# Tuning a minibinder against a DUF6285 protein

The starting design is an 81-residue, three-helix minibinder set against a largely helical DUF6285 domain-containing protein from Comamonadaceae. All structures and binding changes described here come from a computer model that evaluates predicted interfaces, and none is measured.

Target: MTVFVPDMPDLIRATVDYLEQDLLPTLTGYQRFHTHVGVNVLHIVLRQLTQGEALQAQEWLRLRELLDSQDALAELNRQLADALDDGSLPLDAPGLVPHLRATLHGALQINNPQWTVGHEPTAA

Starting binder: DDDDDDDDDDDEFKKYYERQAILAIELFAPLIEEYKKGGGPSRKEAIHSMLEFVAAMKSSSNPEAIEIAFNLIEEFLDILA

The binder's first helix rests F13 against target V37, N40 and V41. Its second lays I47, L51 and V54 along target L80, A81, L84 and L104, while R43, K44 and K58 form salt bridges with target D85, D82 and E59. The following loop hydrogen-bonds through backbone atoms to target N111 and N112. In the third helix, I66 meets target L104 and L108, F70 meets target V97, L100 and R101, and E67 pairs with that arginine.

Each round changes the parent sequence, the best binder so far, and is judged against it.

## Round 1: S59->T

S59->T is predicted to be harmless. At the end of the second helix, serine and threonine both only graze target N111, so the added methyl seems to find little to do. Target R101 trades its salt bridge with binder E67 for one with E74. The parent sequence stays.

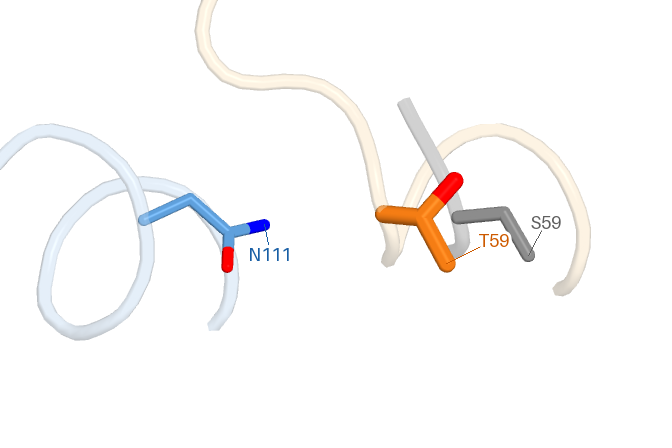
S59->T beside target N111, with the old side chain gray, the new one orange and the target blue, as in all the close-ups. Dashes in these pictures mark polar contacts in a single prediction; the text follows the consensus of the predictions, so the two can differ.

## Round 2: L51->M

With L51->M in the second helix, predicted affinity increases. Methionine lies against target L80 and A81, just as leucine did. Nearby, binder H48 gains contact with target A81 and a hydrogen bond to D82, and binder E74 pairs with target R101. The flexible, unbranched side chain may let the helix settle more closely. M51 joins the parent sequence.

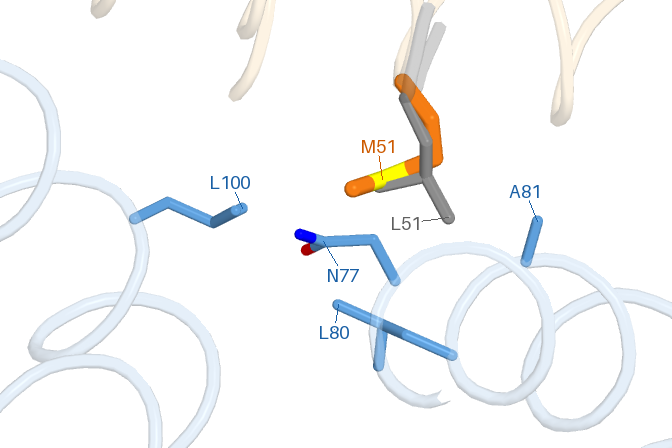
L51->M among target N77, L80, A81 and L100.

## Round 3: D9->A, S61->F and N62->D

Together, D9->A, S61->F and N62->D are expected to help. In the first helix, D9 had no lasting partner, whereas alanine meets target F33. In the loop, F61 keeps serine's contact with target N111 and backbone hydrogen bond to N112, and also reaches I44. Position 62 only brushes target L108 either way. Binder D6 gains contacts with target R32 and H36, and binder V54 with target L104.

Added nonpolar contact is a plausible cause, but no single change can take the credit. All three are carried forward.

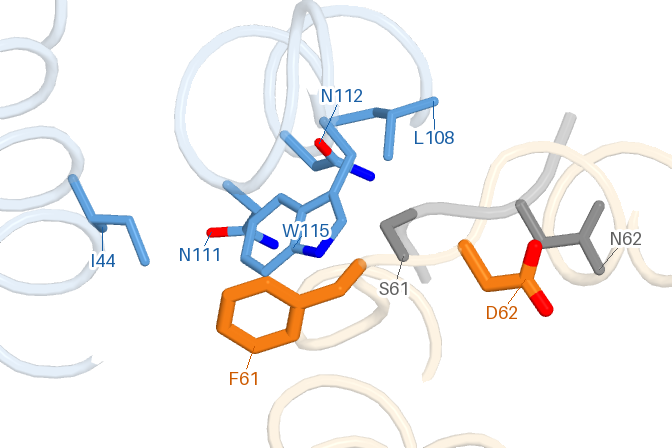
S61->F and N62->D with target I44, L108, N111, N112 and W115.

## Round 4: D10->E

Predicted affinity holds roughly steady after D10->E. The first-helix aspartate hydrogen-bonds to target H36 and N40, but the longer glutamate finds no regular partner. Binder D6 and A9 also lose their links to target R32 and F33, suggesting that this acidic end contributes little. The change is not kept.

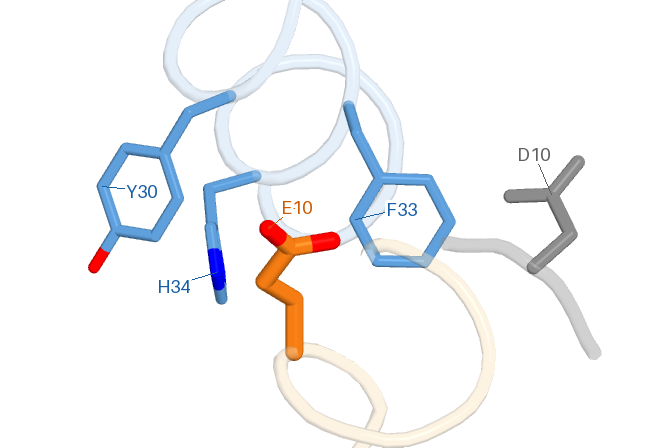
D10->E with target Y30, F33 and H34, the old binder overlaid on the new pose.

## Round 5: D6->N

D6->N is also predicted to be harmless. Removing this first-helix charge ends a salt bridge with target R32 and a contact with H36. Exposed salt bridges often yield little because water competes for both partners, which may apply here. The parent sequence keeps D6.

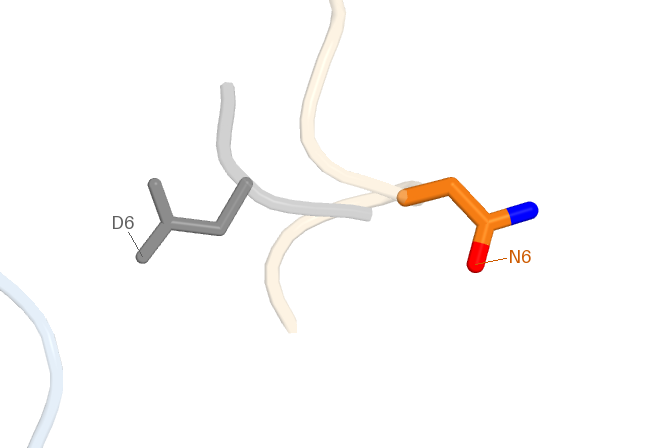
D6->N, the old binder overlaid on the new pose, with no target residue near enough to draw.

## Round 6: L80->V

Shortening the binder's third-helix leucine with L80->V is expected neither to help nor to hurt. Valine still reaches target L91, so the smaller nonpolar group appears sufficient. Leucine stays.

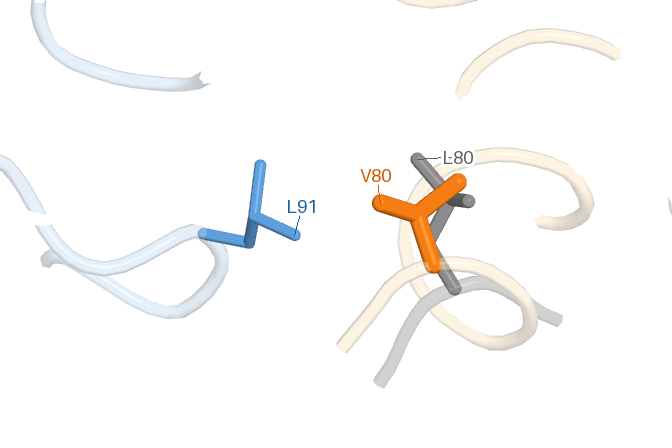
Binder L80->V next to target L91.

## Round 7: A9->F, R43->M and E74->D

The combination of A9->F, R43->M and E74->D is predicted to be very harmful. In the parent sequence, A9 touches target F33, R43 skims target L84, D85 and L91, and E74 pairs with target R101. The variant cannot be placed reliably on the target, so its contacts are unknown. Crowding at position 9 or a shortened reach at 74 could contribute, but neither is isolated. All three are dropped.

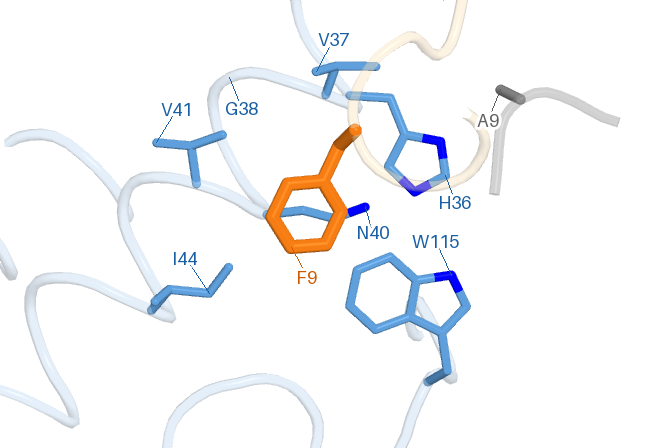
A9->F, with the variant overlaid on the earlier design's pose, near target H36, V37, G38, N40, V41, I44 and W115.

## Round 8: F61->E

Predicted affinity decreases with F61->E. The loop retains its contact with target N111 and backbone hydrogen bond to N112, but no longer reaches I44. Binder D6 and V54 lose contacts too. A charged group is probably a poor substitute for a hydrophobic one in this partly nonpolar spot, and F61 remains.

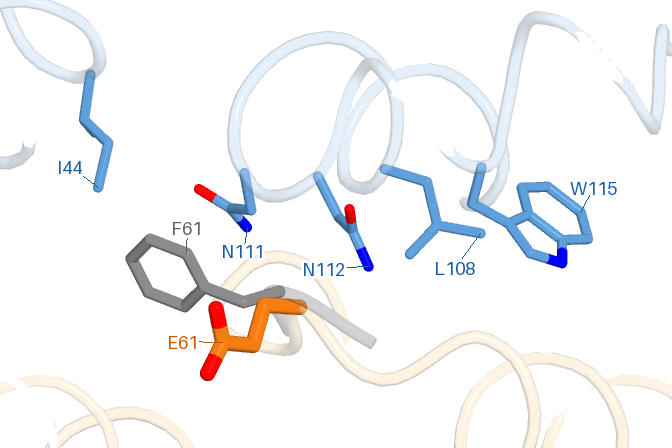
F61->E with target I44, L108, N111, N112 and W115.

## Round 9: S60->H

S60->H is expected to hurt badly. The loop's backbone hydrogen bond to target N111 survives, and the only loss is between binder V54 and target L104. These contacts do not explain so large a drop, though the loop may need a small residue here. Serine is retained.

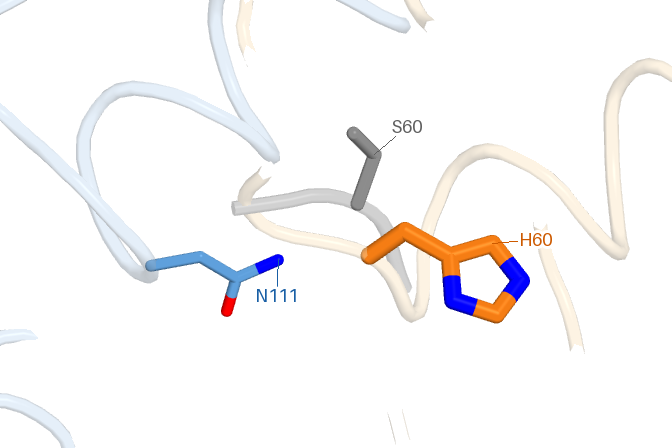
S60->H beside target N111.

## Round 10: F70->Y

In the third helix, F70->Y leaves predicted affinity about level. Tyrosine keeps the ring's contacts with target R101 and L104 and adds a hydrogen bond to the R101 backbone, but loses L100. Binder E67 and H48 let go of target R101 and A81, respectively. Gains and losses may cancel, and the parent sequence is unchanged.

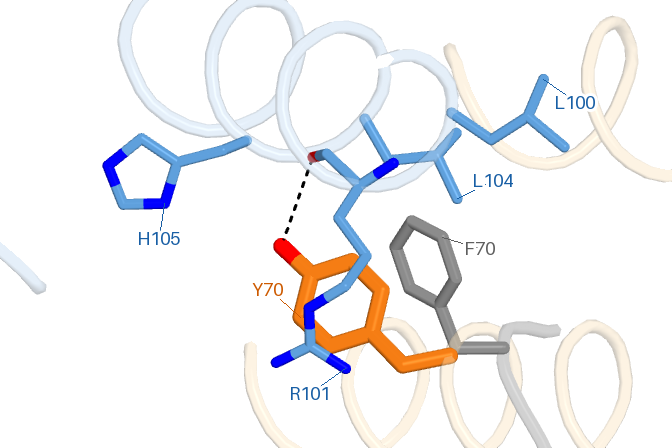
F70->Y with target L100, R101, L104 and H105.

## Round 11: M57->E

M57->E is predicted to be harmful. The second-helix methionine sits against target L104, which glutamate hardly reaches. Binder V54 also loses that leucine, although K58 gains target T103. A carboxylate likely makes poor cover for this hydrophobic surface, so M57 stays.

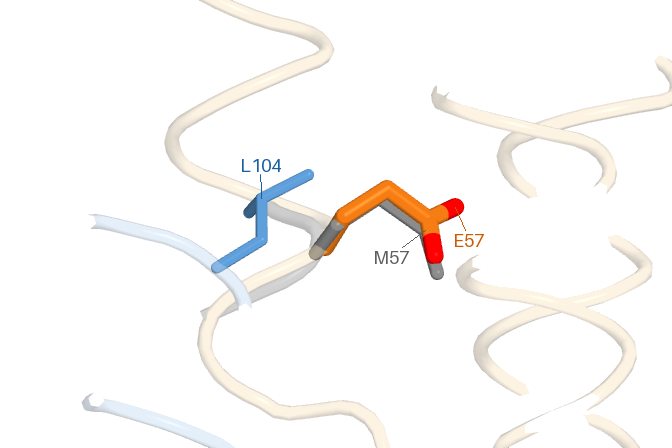
M57->E next to target L104.

## Round 12: F70->L

Predicted affinity increases with F70->L. Leucine keeps target R101 and L104 while giving up L100. Elsewhere in the third helix, E67 gains a hydrogen bond to target H105 and L77 meets target L91. Since tyrosine brought no benefit, a smaller aliphatic group may seat this helix better than either ring. L70 enters the parent sequence.

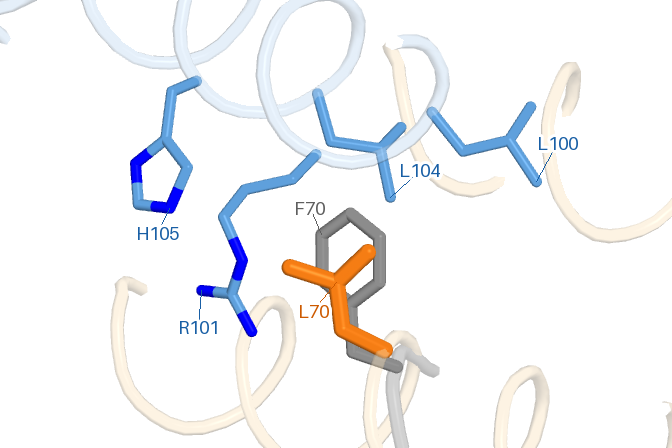
F70->L with target L100, R101, L104 and H105.

## Round 13: A9->E, K58->R and I66->F

Making A9->E, K58->R and I66->F at once is expected to hurt severely. E9 still touches target F33. R58 preserves the salt bridge to target E59 and backbone hydrogen bond to N111, but loses A107. F66 holds target L104 without L108, and binder E67 loses both target R101 and H105. This round alone cannot assign blame, and none of the changes is kept.

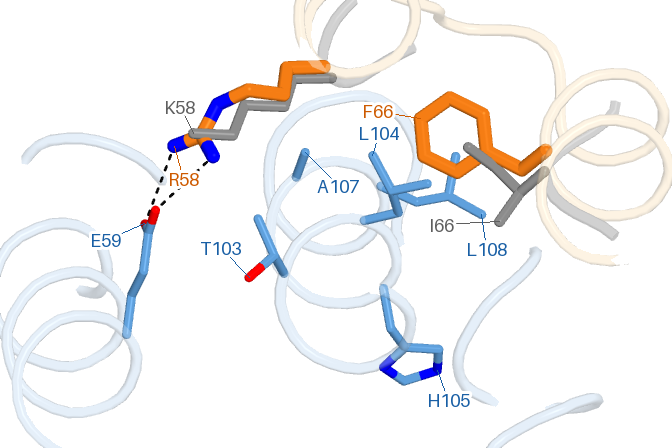
K58->R and I66->F with target E59, T103, L104, H105, A107 and L108.

## Round 14: I66->F

With I66->F alone, predicted affinity decreases sharply. Isoleucine spans target L104 and L108, whereas the ring contacts L104 and H105, and binder E67 loses its hydrogen bond to that histidine. Phenylalanine seems to be the wrong shape for this third-helix site. It could account for the previous round's drop, although that does not clear the other two changes. I66 remains.

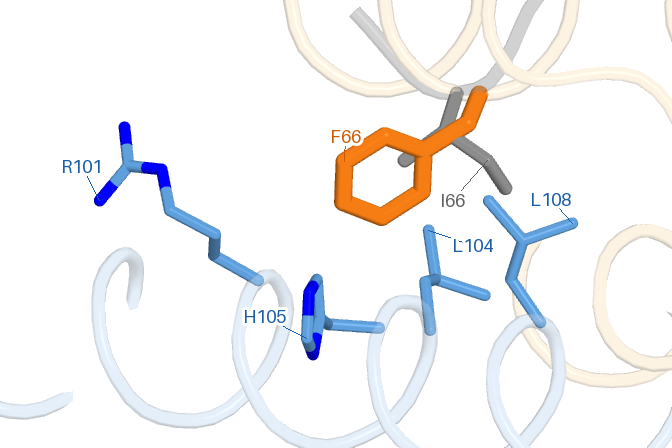
I66->F with target R101, L104, H105 and L108.

## Round 15: K44->R

K44->R is predicted to be harmless. Both second-helix side chains lie against target D85, and arginine adds a salt bridge to it. As at position 6, this charge pair appears to count for little. The parent sequence keeps lysine.

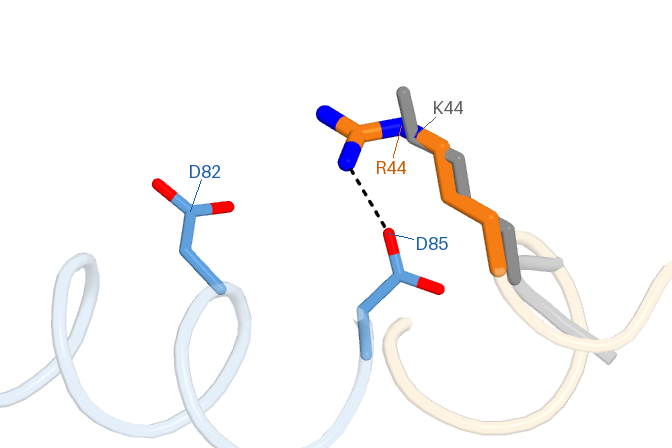
K44->R near target D82 and D85.

## Round 16: D10->G, H48->D and F61->I

Combining D10->G, H48->D and F61->I makes little difference to predicted affinity. Glycine gives up what are here only faint contacts with target H36 and N40, and D48 loosens the contact with target A81. I61 keeps target N111 and the backbone hydrogen bond to N112 but misses I44, while binder K44 gains a backbone hydrogen bond to target D85.

Isoleucine and glutamate both lose target I44, so hydrophobic character at 61 may matter more than that particular contact, though the accompanying changes leave this uncertain. None is adopted.

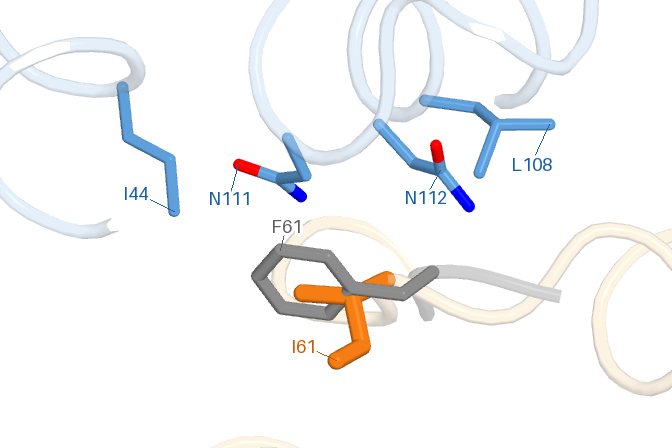
F61->I with target I44, L108, N111 and N112.

## What this target wants from a binder

The best design is the one from round 12, carrying D9->A, L51->M, S61->F, N62->D and F70->L. Its interface is modelled with confidence, and its predicted affinity is far above that of the starting design.

Final binder: DDDDDDDDADDEFKKYYERQAILAIELFAPLIEEYKKGGGPSRKEAIHSMMEFVAAMKSSFDPEAIEIALNLIEEFLDILA

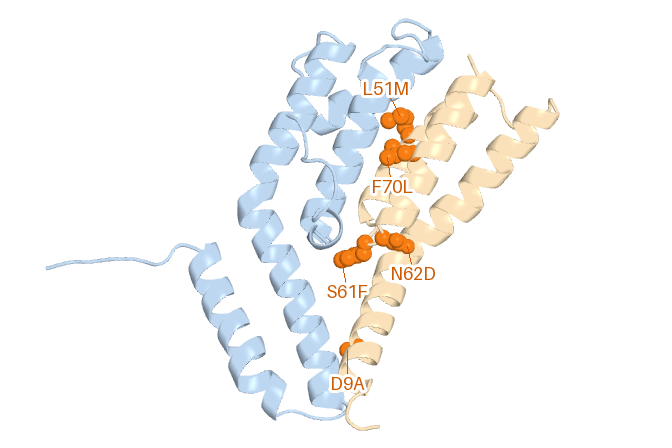
The final complex, with the target pale blue, the binder pale orange and side chains that differ from the start as orange spheres.

The predictions favor well-fitted nonpolar side chains over the target's L104 and L108: methionine at binder position 57, isoleucine at 66 and leucine at 70. They also favor methionine at 51 against target L80 and A81. Beside target N111 and N112, they favor serine at 60 and a hydrophobic residue such as phenylalanine at 61, with the loop's backbone hydrogen bonds in place.

Binder F13, I47, V54 and P63 supply further nonpolar contact but were never varied. K58 pairs with target E59, and E67 and E74 with target R101, though their individual worth is untested.

The changes to avoid are glutamate at 57 or 61, histidine at 60, phenylalanine at 66, and the combination of F9, M43 and D74. Conservative changes at binder positions 6, 10, 44, 59 and 80 barely move predicted affinity. Overall, the predictions favor hydrophobic fit over an extra salt bridge or a simply larger side chain.